A lone histidine sits on a lysine-rich helix of Peptidase M23 from Flavobacterium, among glutamines and exposed aliphatic side chains. This stretch was the site for a helical minibinder of 78 residues. All structures and binding outcomes here were computed predictions, and none was measured.

Target sequence, possibly a single domain: MRILQNLGLAVCLFITSQSFYGQETTTNSSNQEILLNKEKENAKRALDNQKELKKRQDLLKQDQDKALKRQKKIESAQNKIERTKKDIKKTEDKNLKIQDELKLNKLPENKVHQRKIKSKQYELEVLKLQSKLTQQQQALSKLLDSK

Starting binder: SERERRINREIQRRMGEVARLIAQAEAATTPEERQRFVEEAFRRISELGDYIDETGVITEEHSREYGRHAEAIDRLLQ

Predicted starting complex, target first:
């Protein structure tokens, strides 16, 4: 709600019912002019203060929005890192299962070759994911260092 | 069988593609060019592994060749 506050306006509108021959009227008119000018000055200061408060509120809002966006970027970067770590663990576990199967030495020869190939695929995938993780950690570090 | 012979020819063709990409990565003069060839070789060898899984056809010779290419790609990724 934008209500201009009439701060400190003592509205002294009075009509003098007595007249001193010329002198009092002039003095009263000068006093009314001084009071009206003070009221105008106070109203201007109140308006300027309201403008300054609004400006500060807008700047604070901008800062809050920037901070929220930065926090969301940081959270997104952390989530990507955690997903990549989980993918590495999952791929390593699949390879361990294959290695355990090969150690039992119970597979037909053609299956042994297929499993060895699959193990090499998993090994290469882990290297790719580790490189991706390093890049993601560097990106997070840059986000944390900025601003 | 004729099916197995066709599959083995395709495996050999794809092995040749991987070998050429590895050689191109080894001959590359910039890190960006090297990385591009290594990543392509990685993709092609992964696709070849999937093809072998799907068909179920693999010889010991091709298994060893696959392993050598995987090791070369590993070294190039480091």
């Amino acid at each position: 709600m934008r209500i201009l506050q009439n701060l400190g306006l003592a509205v002294c509108l009075f009509i003098t019912s007595q007249s001193f021959y010329g002198q009092e009227t002039t003095t009263n008119s000068s006093n009314q002019e001084i009071l009206l000018n003070k009221e105008k000055e106070n109203a201007k200061r109140a308006l300027d203060n309201q403008k300054e408060l609004k400006k500060r509120q807008d700047l604070l809002k901008q800062d809050q929005d920037k901070a929220l966006k930065r926090q969301k970027k940081i959270e997104s970067a952390q989530n990507k890192i955690e997903r990549t770590k989980k993918d590495i663990k999952k791929t390593e576990d699949k390879n361990l299962k294959i290695q355990d199967e090969l150690k039992l030495n119970k597979l037909p020869e053609n299956k042994v070759h297929q499993r060895k190939i699959k193990s090499k695929q998993y090994e290469l995938e882990v290297l790719k994911l580790q490189s991706k993780l390093t890049q993601q950690q560097q990106a997070l570090s840059k986000l944390l260092d900025s601003k | 069988s004729e099916r197995e012979r066709r599959i083995n020819r395709e495996i050999q063709r794809r092995m040749g593609e991987v070998a050429r990409l590895i050689a191109q990565a080894e001959a590359a003069t910039t890190p960006e060019e090297r990385q591009r060839f290594v990543e392509e070789a990685f993709r092609r060898i992964s696709e070849l592994g999937d093809y072998i899984d799907e068909t179920g056809v693999i010889t010991e010779e091709h298994s060893r060749e696959y392993g050598r290419h995987a090791e070369a790609i590993d070294r190039l990724l480091q």

The binder faced the site with its second and third helices and the loop between them. Below, residues numbered above 100 are the target's and the rest are the binder's. Each trial was built on the baseline, the best design up to that point.

The first trial changed Ser46 to Ala and Ala70 to Gly. Ser46, in the second helix, made a backbone hydrogen bond with the target's Gln121, while Ala70, in the third, rested against Lys120 and Leu124. Relative to the baseline, the pair seemed to disfavor complex formation and was dropped. No reliable pose emerged. Glycine removes a packing methyl and tends to loosen helices, which may have contributed.

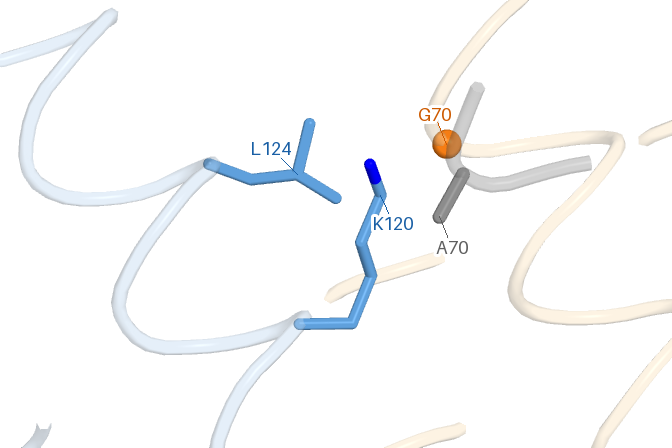
Ala70 to Gly beside Lys120 and Leu124, with the old side chain gray, the new one orange and target residues blue. Dashes in these pictures mark polar contacts in a single prediction; the discussion ignores those that don't recur across predictions.

The second trial changed Asp50 to Leu and Leu77 to Phe. Asp50, in the second helix, formed a salt bridge with Lys118 and a hydrogen bond with Gln121; Leu77, late in the third, had no lasting contact. Bearing both, the binder was predicted to bind far less strongly, so neither was kept. Its placement was uncertain. Leucine can make neither of the aspartate's polar bonds, a plausible but unisolated cause.

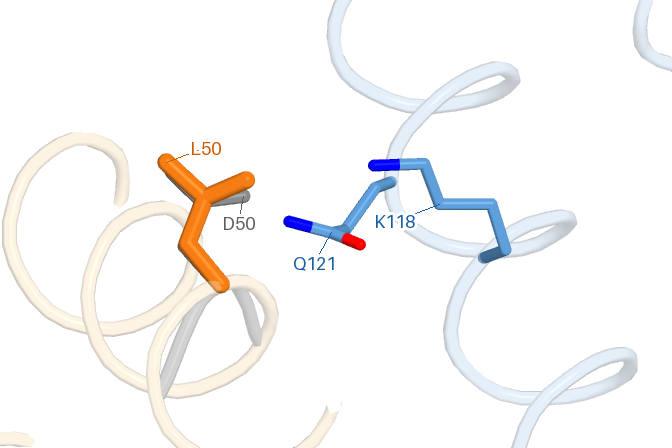
Asp50 to Leu near the target's Lys118 and Gln121, overlaid on the earlier pose.

The third trial changed Gly56 to Leu and Ala70 to Glu. The loop glycine grazed Gln114, and the alanine lay against Lys120 and Leu124. The prediction marked this as probably a much worse binder, and it was set aside. The complex could not be modelled with confidence. Glutamate may have been too large and polar beside Leu124, or leucine may have strained the loop.

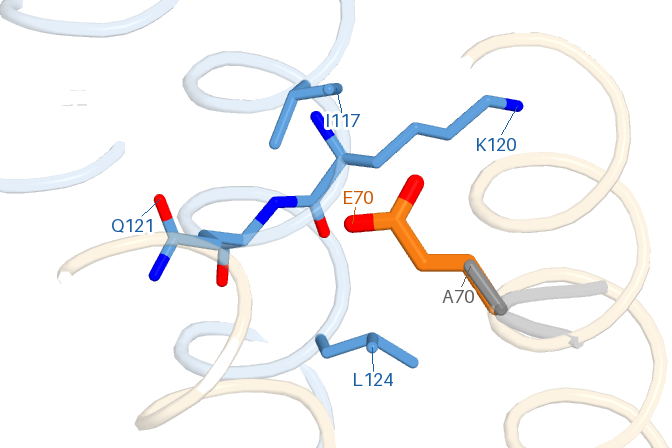
Ala70 to Glu with the target's Ile117, Lys120, Gln121 and Leu124, overlaid on the earlier pose.

The fourth trial changed Ala70 to Ser and Glu71 to Arg. Beside the alanine's contacts with Lys120 and Leu124, Glu71 formed a salt bridge to that same lysine. Against the baseline, the pair seemed to strongly disfavor complex formation and was discarded. No dependable pose remained, and arginine could have turned attraction to Lys120 into repulsion. Glycine, glutamate and serine all helix-stabilize less well than alanine, but none was tested alone at position 70.

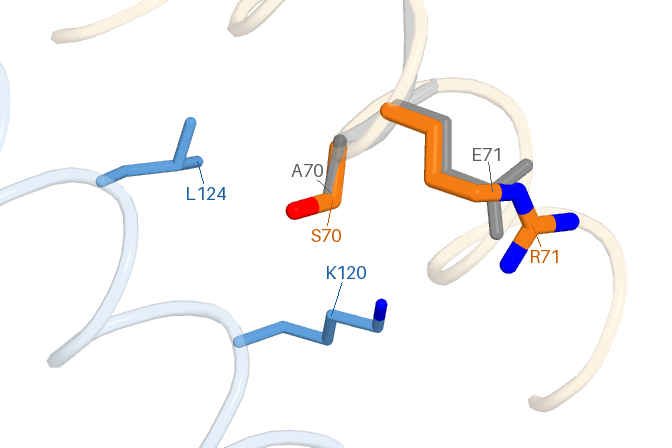
Ala70 to Ser and Glu71 to Arg near the target's Lys120 and Leu124, overlaid on the earlier pose.

The fifth trial changed Asp74 to Thr in the third helix, where the aspartate leaned on Leu127. With threonine, the binder was predicted to bind more strongly, and it became the baseline. Thr74 touched the same leucine. An uncharged side chain with a methyl group probably suited that hydrophobic neighbor better than a carboxylate.

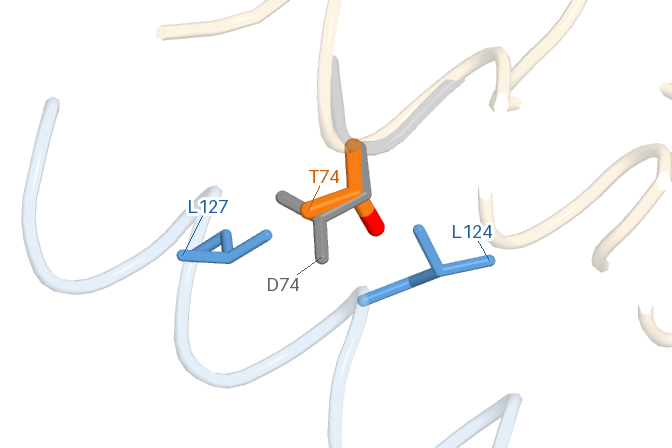
Asp74 to Thr beside the target's Leu124 and Leu127.

The sixth trial changed Glu60 to Asn. Early in the third helix, Glu60 lay against His113 and near the like charge of Glu109. This was probably a neutral change for predicted binding and was not adopted. Asn60 stayed against His113 and hydrogen-bonded to both residues, and the Asp50 salt bridge to Lys118 reappeared. The contacts did not explain the lack of a gain.

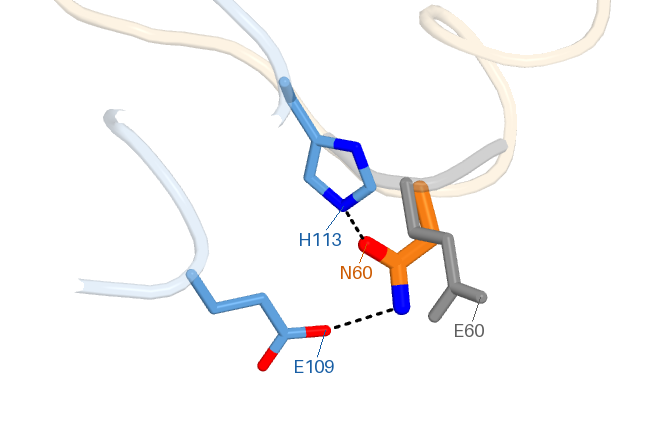
Glu60 to Asn with the target's Glu109 and His113.

The seventh trial changed Gly49 to Leu and Tyr66 to Arg. Gly49, in the second helix, brushed Ile117 and Gln121, while Tyr66, in the third, covered both and Lys120. Compared with the baseline, the pair seemed to strongly disfavor complex formation and was rejected. The model found no convincing pose. Leucine may have crowded the interface, and arginine replaced a packing ring with positive charge beside a lysine.

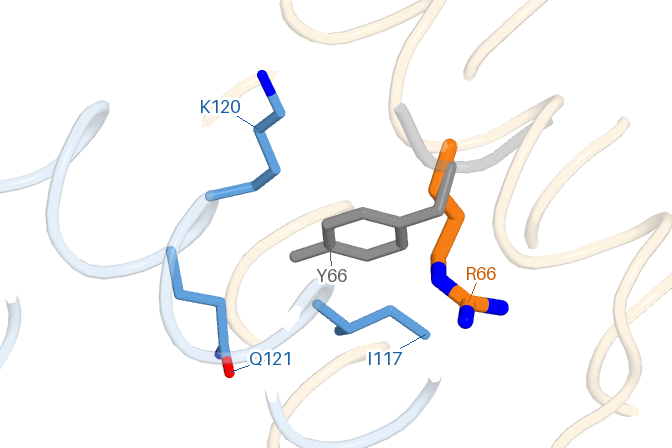
Tyr66 to Arg near the target's Ile117, Lys120 and Gln121, overlaid on the earlier pose.

The eighth trial changed Ser63 to Glu in the third helix, where serine touched only His113. Bearing glutamate, the binder was expected to bind more strongly and became the baseline. Glu63 hydrogen-bonded to His113 and lay along it, Lys116 and Ile117. Its longer side chain apparently supplied both packing and a polar partner, with a charge suited to this basic surface.

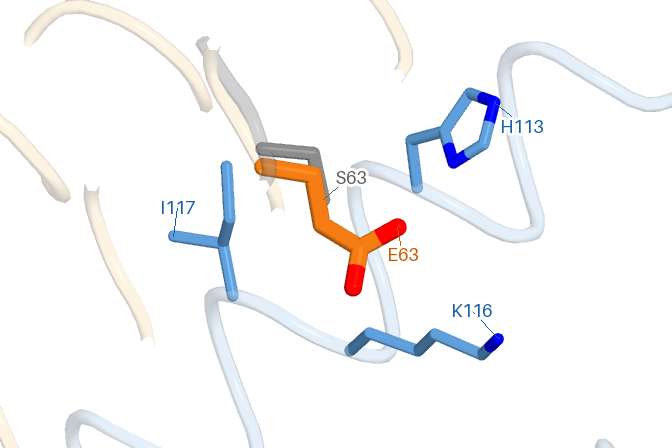
Ser63 to Glu with the target's His113, Lys116 and Ile117.

The ninth trial changed Gln78 to Glu at the binder's C terminus, which had no persistent target contact. By prediction this was probably a far worse binder, and glutamine stayed. The pose became unreliable, for reasons the contacts did not reveal. Extra negative charge was evidently no general recipe for this basic target.

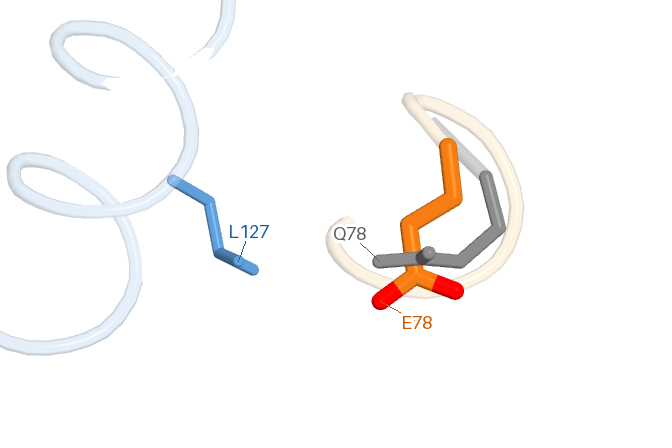
Gln78 to Glu with the target's Leu127, overlaid on the earlier pose.

The tenth trial changed Ser46 to Thr, at the backbone hydrogen bond with Gln121. Relative to the baseline, this seemed to leave complex formation essentially unaffected, and serine was retained. Thr46 made the same bond, suggesting that the extra methyl was tolerated but added little.

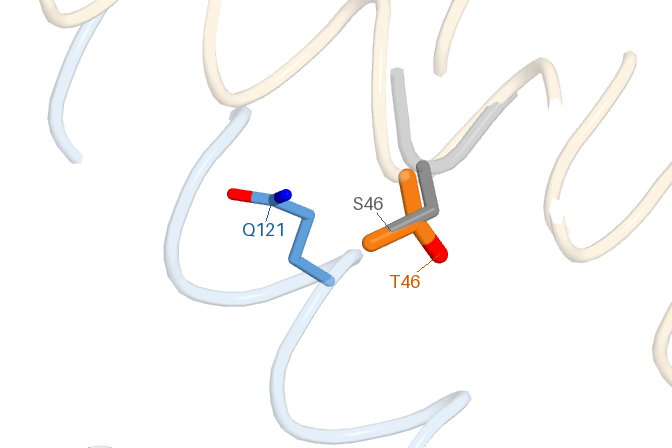
Ser46 to Thr beside the target's Gln121.

The eleventh trial changed Asp50 to Ser and Tyr66 to Arg. Asp50 hydrogen-bonded to Gln121, and Tyr66 lay across Ile117, Lys120 and Gln121. With these substitutions, the binder was predicted to bind much less strongly and was abandoned. No trustworthy pose was found. Both positions had now been altered in two losing pairs, hinting that the acid and the ring mattered without separating their roles.

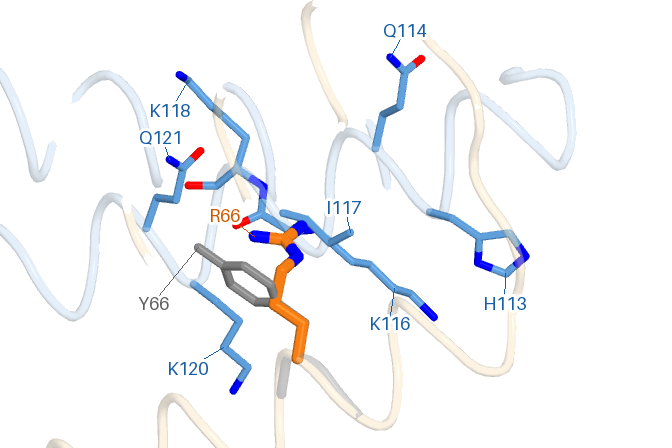
Tyr66 to Arg amid target residues including Ile117, Lys120 and Gln121, overlaid on the earlier pose.

The twelfth trial changed Phe42 to Leu and Asp53 to Glu, both in the second helix. Phe42 rested on Leu124 and Lys128, while Asp53 only skimmed Gln114 and Lys118. The prediction indicated a probably better binder, which became the baseline. Leu42 kept only Leu124, which the binder's Ile45 now also touched. Glu53 lay against Lys118 and formed a salt bridge with it. Longer reach or repacking around Leu124 could each have explained the gain.

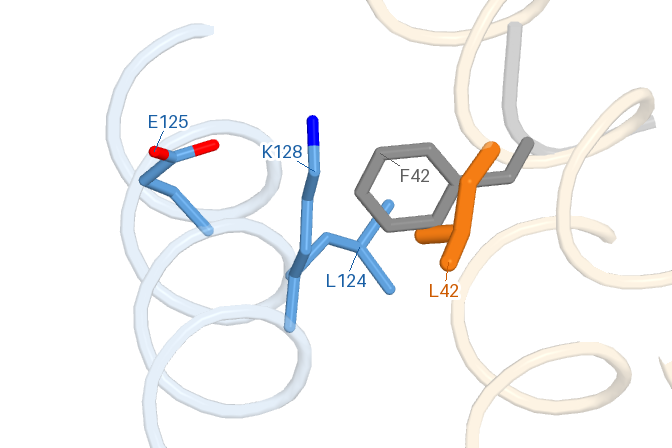
Phe42 to Leu with the target's Leu124, Glu125 and Lys128.

The thirteenth trial changed Gly56 to Asp and Ile58 to Ala, both in the loop. Gly56 had no regular contact, whereas Ile58 nestled against Asn110, His113 and Ile117. Against the baseline, the pair seemed to disfavor complex formation and was dropped. The binder took a different pose, in which neither new residue held the target. Trimming the isoleucine may have removed an anchor for the loop.

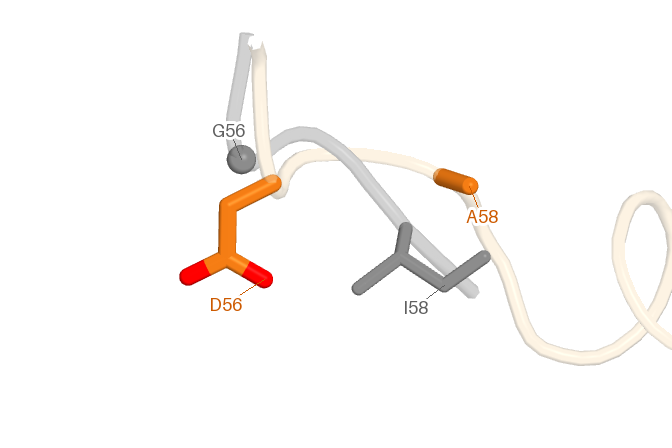
Ile58 to Ala and Gly56 to Asp, with the old binder laid onto the new pose and no target residue close enough to draw.

The fourteenth trial changed Gly56 to Asp and Tyr66 to Phe. The glycine again had no regular contact, and the tyrosine sat on Ile117 and Lys120. Bearing this pair, the binder was predicted to bind more strongly and became the baseline. Phe66 kept both contacts and added Gln121. Backbone hydrogen bonds appeared from Asp56 to Asn110 and from Ile52, Glu53 and Thr55 to Gln114. Leu42 left Leu124, Ile58 left Ile117, and Glu60 no longer lay near Glu109. The loop seemed to have settled more snugly, though neither change could be credited alone. Asp56 was thus tolerable here, strengthening the suspicion that Ala58 had caused the previous loss.

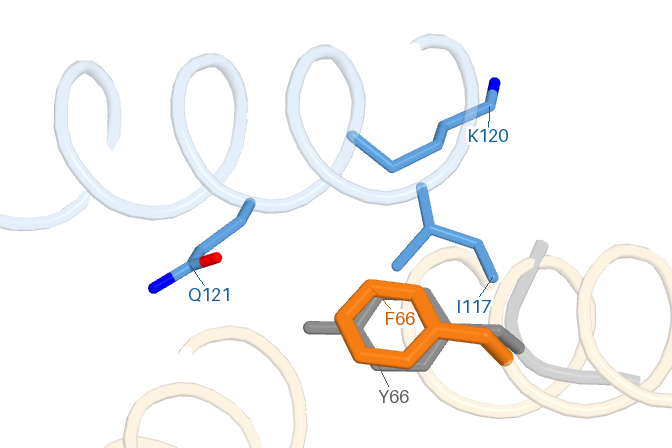
Tyr66 to Phe against the target's Ile117, Lys120 and Gln121.

The fifteenth trial changed Ile58 to Tyr, where isoleucine now touched only His113. This was probably a worse binder in the prediction and was not kept. Tyr58 leaned on Gln114 instead, and the backbone bonds of Ile52, Thr55 and Asp56 disappeared. A new salt bridge from Asp56 to Lys111 and renewed Leu42 contact with Leu124 did not compensate. The bulky ring probably displaced the loop.

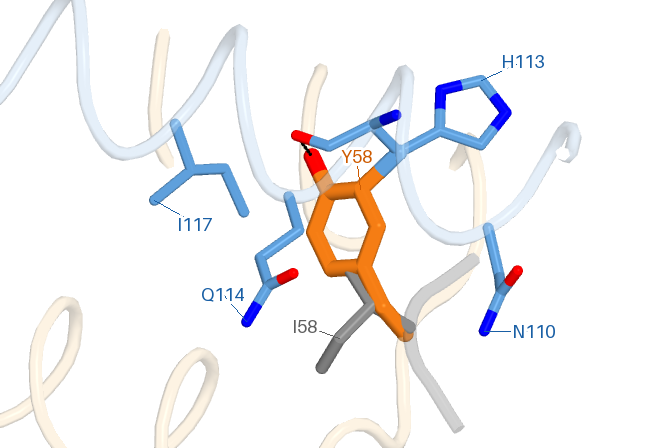
Ile58 to Tyr near the target's Asn110, His113, Gln114 and Ile117.

The sixteenth trial changed Glu63 to Ser, at the residue that hydrogen-bonded to His113 and lay along it, Lys116 and Ile117. Relative to the baseline, the reversion seemed to disfavor complex formation, so glutamate stayed. Serine still touched His113 and Ile117 but lost the hydrogen bond and Lys116. Ser46, Ile52 and Asp56 each lost a hydrogen bond too, although Leu42 regained Leu124 and Ala70 regained Lys120. Glutamate therefore appeared to help seat the wider interface.

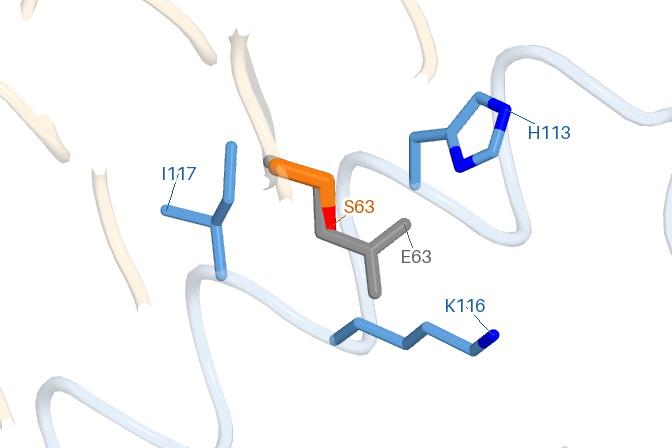
Glu63 to Ser with the target's His113, Lys116 and Ile117.

The best design came from the fourteenth trial and carried Phe42 to Leu, Asp53 to Glu, Gly56 to Asp, Ser63 to Glu, Tyr66 to Phe and Asp74 to Thr. It was predicted to bind far better than the start, with a confidently modelled interface.

Final binder: SERERRINREIQRRMGEVARLIAQAEAATTPEERQRFVEEALRRISELGDYIEETDVITEEHEREFGRHAEAITRLLQ

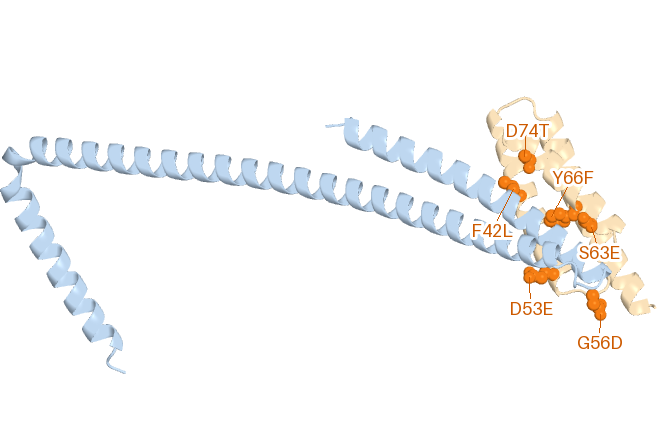
The whole final complex, with the target pale blue, the binder pale orange and side chains that differ from the start as orange spheres.

The predictions favored nonpolar packing along the target's helix: an aromatic ring at binder position 66 over Ile117 and Lys120, Ile45, a small Ala70 and Ile73 around Leu124, and uncharged Thr74 with Leu77 on Leu127. They also favored well-placed polar partners, namely Glu63 for His113, acids at 50 and 53 for Lys118, and serine or threonine at 46 for Gln121. The loop did best with a medium-sized isoleucine at 58 and backbone hydrogen bonds to Asn110 and Gln114. Single changes argued against serine at 63, aspartate at 74, tyrosine at 58 and glutamate at 78. Paired changes cautioned, less conclusively, against arginine near Lys120, bulk at 49, alanine at 58, and replacing Asp50 or Ala70.